# Fitting a minibinder to a STAS/SEC14 domain

How do you grip a surface that is both greasy and charged? This site, on a STAS/SEC14 domain-containing protein from Acidobacteriota, sets leucine, proline and phenylalanine among lysines and arginines. Burying nonpolar groups generally pays, while burying an unpaired charge is costly, and our 66-residue minibinder has to negotiate both. All structures and outcomes here are computed predictions, untested by experiment.

Target sequence: MTAGGSSSGKSLDDRLHFIKHKGHAVYLIDFSHCTAKEMLLLLDLVRADVARHAPGSVLTLADFTGAHVDKAVATKIKQVLTLDRPYVKRSAWVGTEGLPHVFYENFKSFSQRDFPTFKTREEAMDWLAAE

Starting binder, our initial lead: PPYPKTLAQFEARAQRLLQFLFANGLFDEDEEEYLANATPEQRAAYAEFLRVEADYYRYAMEELGQ

## Tyr56Val

The binder's Tyr56, in helix 3, rests against target Leu83 and Pro86 and hydrogen-bonds to the Leu83 backbone. Would valine make the binder better?

Probably not; it looks worse. The design cannot be placed on the target with confidence, plausibly because valine lacks both the ring and the hydroxyl.

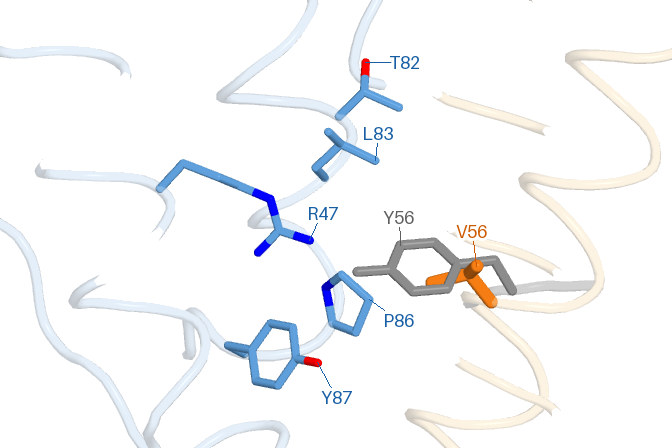
Tyr56Val overlaid on the earlier pose near target Leu83 and Pro86, with the old side chain gray, the new one orange and target residues blue. Only one of the repeated predictions is pictured each time, with dashes for its possible hydrogen bonds; the text follows the consensus of the predictions, so the two can differ.

## Ala14Ile + Gln15Glu

In binder helix 1, Ala14 and Gln15 only graze target Leu83. How would isoleucine and glutamate change the interaction?

They are predicted to strengthen it greatly, and this becomes the current lead. Both now lie against Leu83, and Glu15 forms a salt bridge with target Arg47. Covering the leucine probably helps, though neither edit can claim the credit alone.

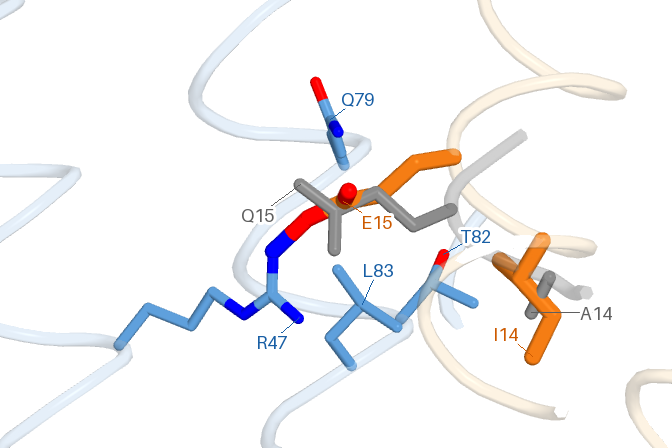
Ala14Ile + Gln15Glu beside target Arg47 and Leu83.

## Glu15Asp + Tyr57His

Binder Glu15 touches target Arg47 and Leu83, while Tyr57 in helix 3 meets target Arg85 and Pro86. Do aspartate and histidine improve affinity?

No, predicted affinity is steady, so the lead stays. The smaller residues let go of Leu83 and Pro86, but Asp15 keeps the salt bridge and adds a hydrogen bond to target Gln79, perhaps compensating.

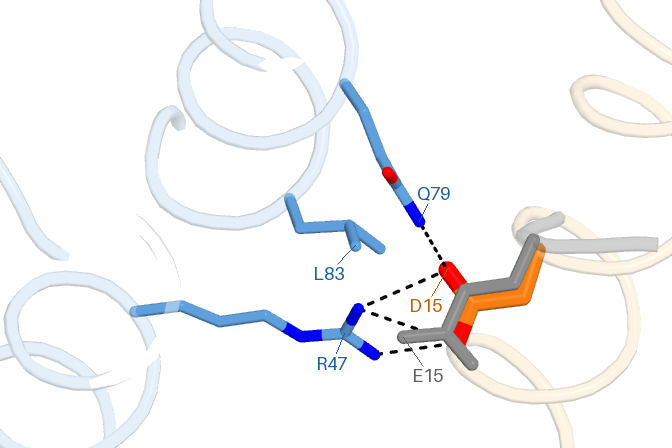
Glu15Asp with target Arg47, Gln79 and Leu83.

## Ala60Val

Ala60, in binder helix 3, touches target Pro86. Does valine give the target a stronger partner?

Yes, the modelled partner is stronger and becomes the current lead. Val60 also reaches target Pro55 and Tyr87, suggesting that its branched side chain fills nonpolar space that alanine leaves open.

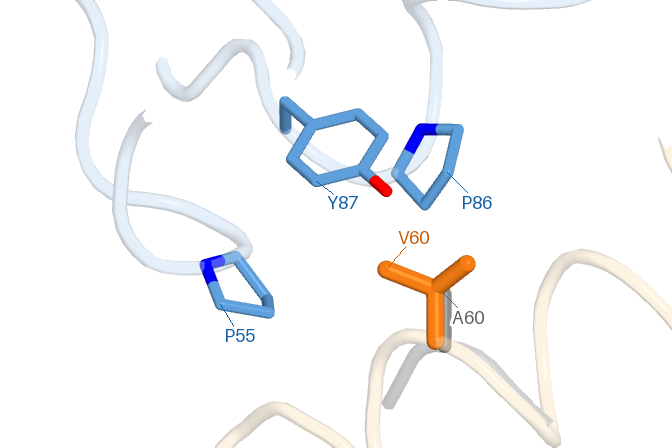
Ala60Val among target Pro55, Pro86 and Tyr87.

## Glu15Phe + Val60Ala

Binder Glu15 pairs with target Arg47, and Val60 nestles among target Pro55, Pro86 and Tyr87. With phenylalanine and alanine, is affinity lost or gained?

Predicted affinity falls sharply. Phe15 trades the salt bridge for contact with target Gln79, and Ala60 reaches only Pro86. Undoing the valine probably explains part of the loss, and the bulky ring may add to it.

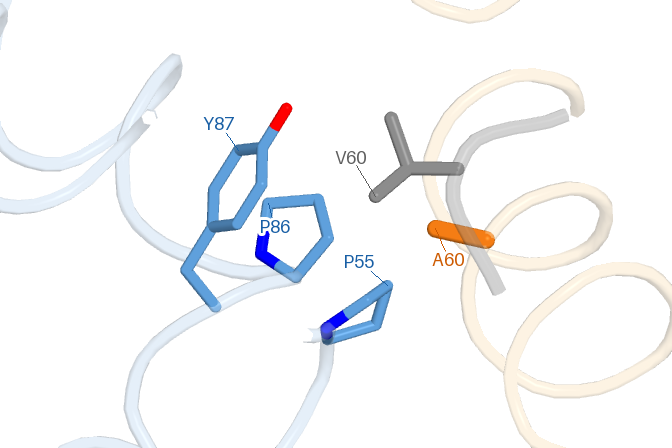
Val60Ala beside target Pro55, Pro86 and Tyr87.

## Glu11Met + Leu64Tyr

Glu11 in binder helix 1 leans on target Leu83, and Leu64 in helix 3 on target Pro55. Would methionine and tyrosine make the binder better?

Probably not; it looks unchanged. Both keep the same partners, and new contacts elsewhere, including a backbone hydrogen bond from binder Phe27 to target Asn106, bring no evident benefit.

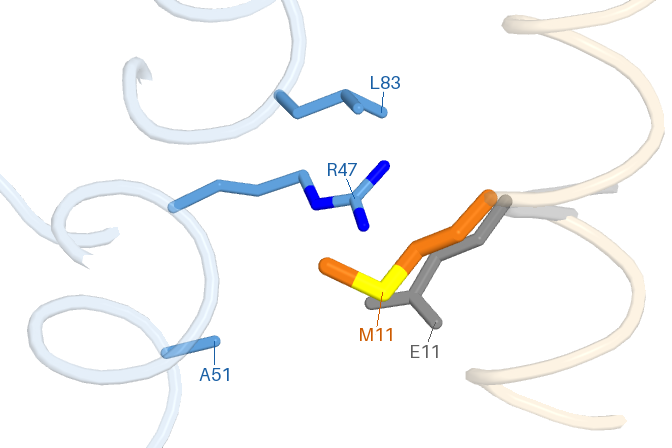
Glu11Met near target Arg47, Ala51 and Leu83.

## Glu53Gln + Met61Leu

On binder helix 3, Glu53 forms a salt bridge with target Arg85, and Met61 touches target Pro86. How would glutamine and leucine change the interaction?

The prediction is no real change. Neutral Gln53 loses the bridge but meets target Thr82, while Leu61 stays on Pro86. A bridge between binder Glu11 and target Arg47 may help offset the loss.

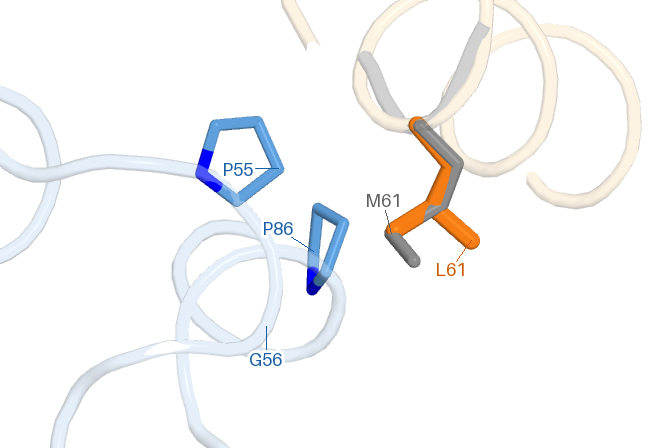
Met61Leu near target Pro55, Gly56 and Pro86.

## Phe22His + Val60Ile

Phe22, in binder helix 1, spans target Thr75, Lys78 and Phe110, while Val60 contacts target Pro55, Pro86 and Tyr87. Do histidine and isoleucine improve affinity?

No, computed affinity drops. Ile60 keeps valine's partners, but the more polar His22 retains only Thr75. Lost aromatic packing is a likely cause, although crowding by isoleucine cannot be excluded.

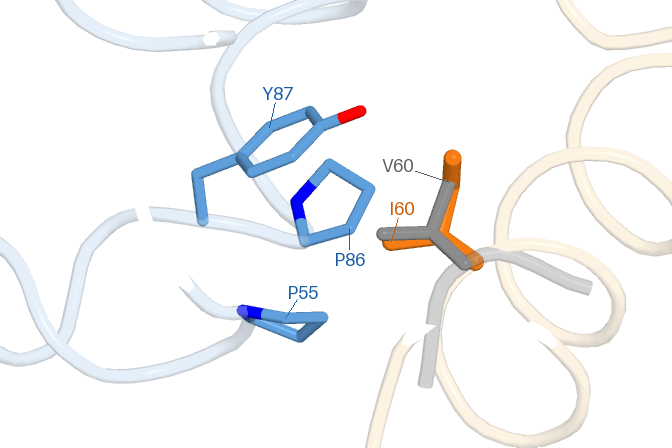
Val60Ile among target Pro55, Pro86 and Tyr87.

## Ile14Val

The binder's Ile14 sits against target Leu83. Does valine make a stronger partner than the current lead?

No, it is predicted to make an equivalent one. Val14 still reaches Leu83, and binder Glu15 settles against it too, so a smaller branched side chain seems sufficient.

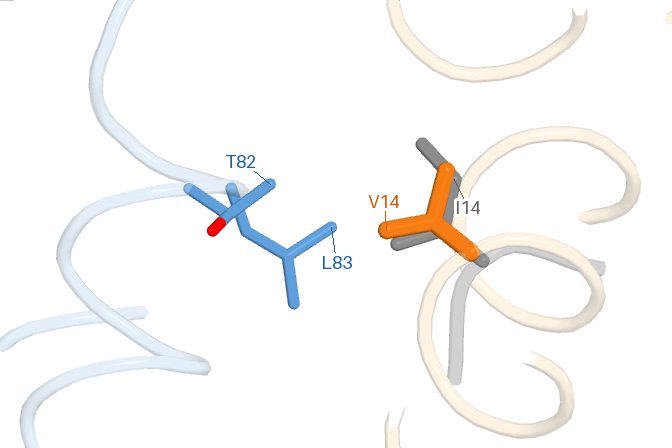
Ile14Val beside target Thr82 and Leu83.

## Leu64Ala + Gly65Ala

Binder Leu64 contacts target Pro55, which Gly65 in the following loop only brushes. Does a pair of alanines lose or gain affinity?

Neither, by prediction. Ala64 still touches Pro55 and Ala65 finds no lasting partner, suggesting that leucine's bulk contributes little here.

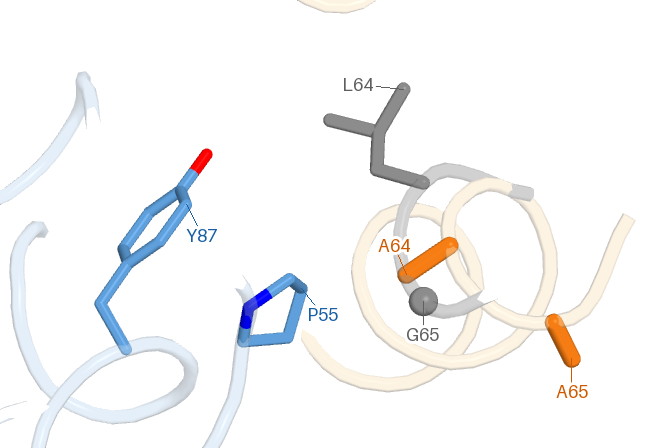
Leu64Ala + Gly65Ala near target Pro55 and Tyr87.

## Leu64Ile

The current lead still has Leu64 against target Pro55. Would its isomer, isoleucine, make the binder better?

Probably not; it looks much the same. The Pro55 contact persists, and this edge of the interface appears indifferent to where the side chain branches.

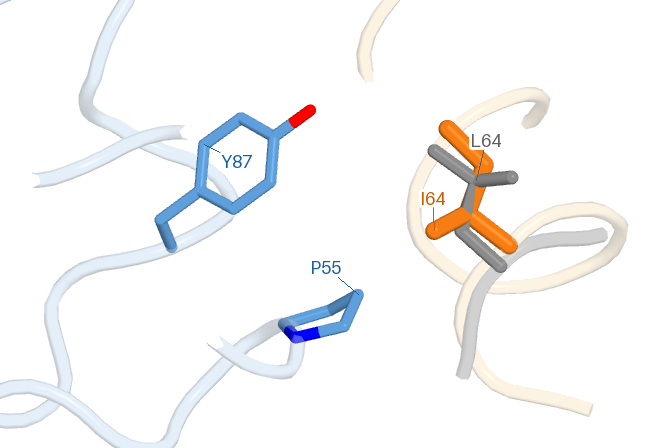
Leu64Ile near target Pro55 and Tyr87.

## Tyr56Arg + Gly65Ala

Binder Tyr56 covers target Leu83 and Pro86 and hydrogen-bonds to the Leu83 backbone, while Gly65 skims target Pro55. How would arginine and alanine change the interaction?

They are expected to weaken it severely. Neither holds a steady contact, and the binder shifts. Since Ala65 is tolerated alongside Ala64, suspicion falls on replacing the ring with a flexible, positively charged chain.

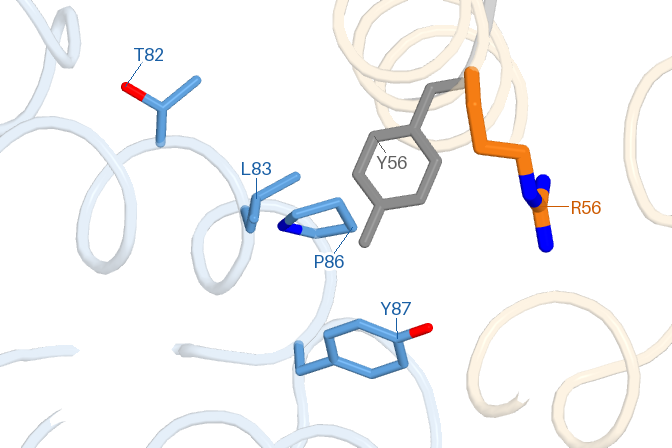
Tyr56Arg with target Thr82, Leu83, Pro86 and Tyr87.

## Glu15Lys

The binder's Glu15 pairs with target Arg47. Does reversing its charge with lysine improve affinity?

No, modelled affinity holds steady. Lys15 lies along target Gln79 and Leu83, while binder Glu11 takes over the bridge to Arg47. An acid at position 15 therefore seems dispensable.

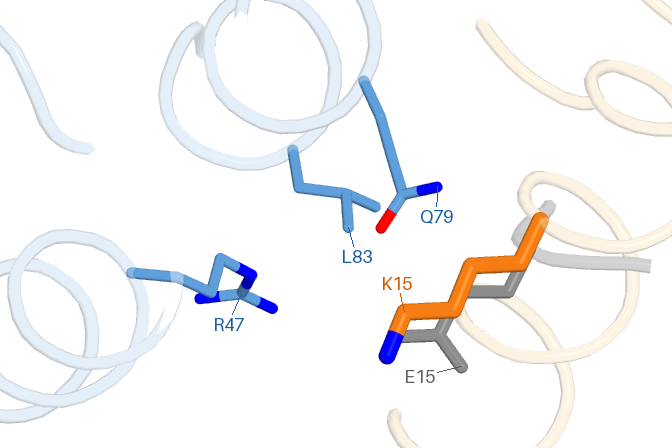
Glu15Lys with target Arg47, Gln79 and Leu83.

## Phe27Asp + Glu29Arg

In the loop after binder helix 1, Phe27 rests on target Lys78, and Glu29 hardly reaches target Asn106. Do aspartate and arginine give the target a stronger partner?

Yes, the predicted partner is stronger and becomes the current lead. Asp27 only skirts target Lys71, Thr75 and Lys78, and Arg29 has no stable contact, so direct contacts explain little. The gain may reflect an acid near the lysines, or a new hydrogen bond from the binder's Leu26 backbone to Lys78.

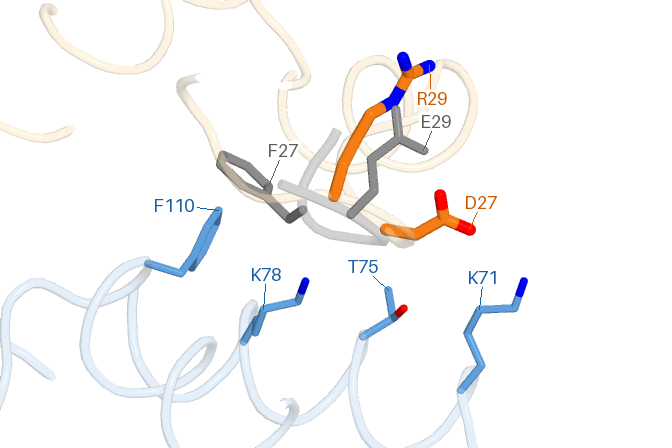
Phe27Asp + Glu29Arg with target Lys71, Thr75, Lys78 and Phe110.

## Leu26Gln + Asp28Glu

In that loop, binder Leu26 touches target Phe110 as well as bonding to Lys78, and Asp28 forms a salt bridge with target Lys71. Do glutamine and glutamate lose or gain affinity?

The computed loss is large. The binder docks differently, with Gln26 unpartnered and Glu28 just grazing target Phe103. Losing a nonpolar side chain, lengthening the acid, or both could be responsible.

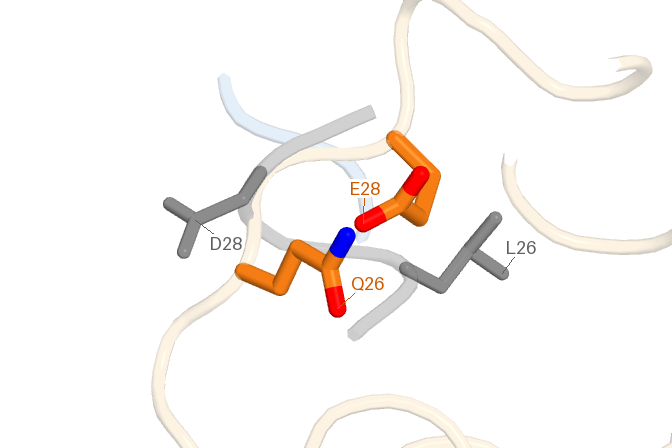
Leu26Gln + Asp28Glu, with the old binder overlaid on the new pose and no target residue close enough to draw.

## Leu26Phe

Binder Leu26 meets target Phe110 and accepts a backbone hydrogen bond from target Lys78. Would phenylalanine make the binder better?

Probably not; it looks worse. Phe26 still touches Phe110, but the hydrogen bond disappears, as does binder Glu31's contact with Phe110. The larger ring may push the loop out of position.

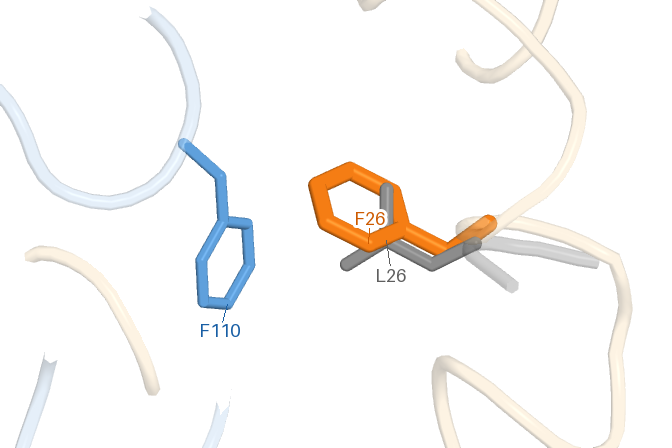
Leu26Phe beside target Phe110.

## Leu18Gln + Gly65Leu

Leu18, in binder helix 1, lies against target Gln79 and Phe110, while Gly65 scarcely meets target Pro55. How would glutamine and leucine change the interaction?

They are predicted to weaken it greatly. In a different pose, Gln18 touches target Ala72 and hydrogen-bonds to Thr75, while Leu65 lands on target Leu83 and Pro86. Removing one greasy anchor and adding another elsewhere may encourage the rearrangement.

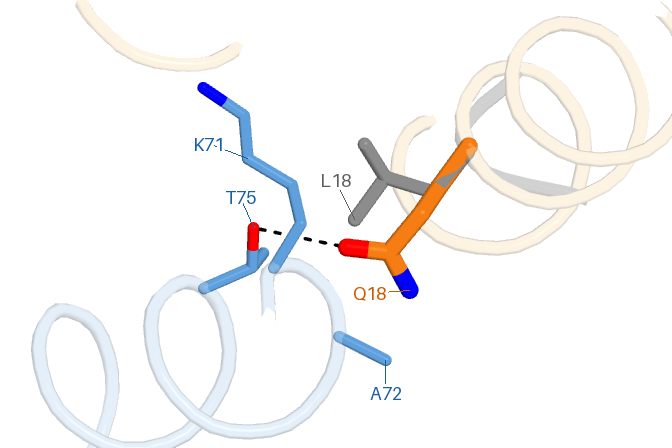
Leu18Gln near target Lys71, Ala72 and Thr75, with the old binder overlaid on the new pose.

## Ala14Ile + Gln15Glu + Phe27Asp + Glu29Arg + Ala60Val

The best design overall carries these five edits. It ranks far above the start, with a confidently predicted interface.

Final sequence: PPYPKTLAQFEARIERLLQFLFANGLDDRDEEEYLANATPEQRAAYAEFLRVEADYYRYVMEELGQ

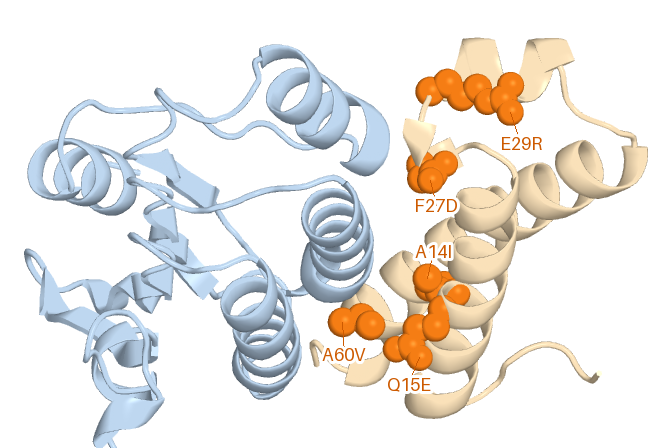
The final complex, with the target pale blue, the binder pale orange and side chains that differ from the start as orange spheres.

## What this target wants

The predictions favor covering two nonpolar patches. Around target Leu83 and Pro86, the binder does best with tyrosine at 56, isoleucine or valine at 14, and valine over alanine at 60. Around target Phe110, the favored set is binder Leu18, Phe22 and Leu26, supported by the unedited Phe49, though only Leu26 is varied alone.

Acids at binder positions 27 and 28 appear to suit the nearby target lysines. The salt bridges from binder positions 15 and 53 look negotiable, and position 64 accepts small and large side chains.

The predictions argue against removing the ring at 56 or adding one at 26. Less certainly, because the evidence comes from paired edits, they also discourage phenylalanine at 15 and polar replacements at 18, 22 and 26.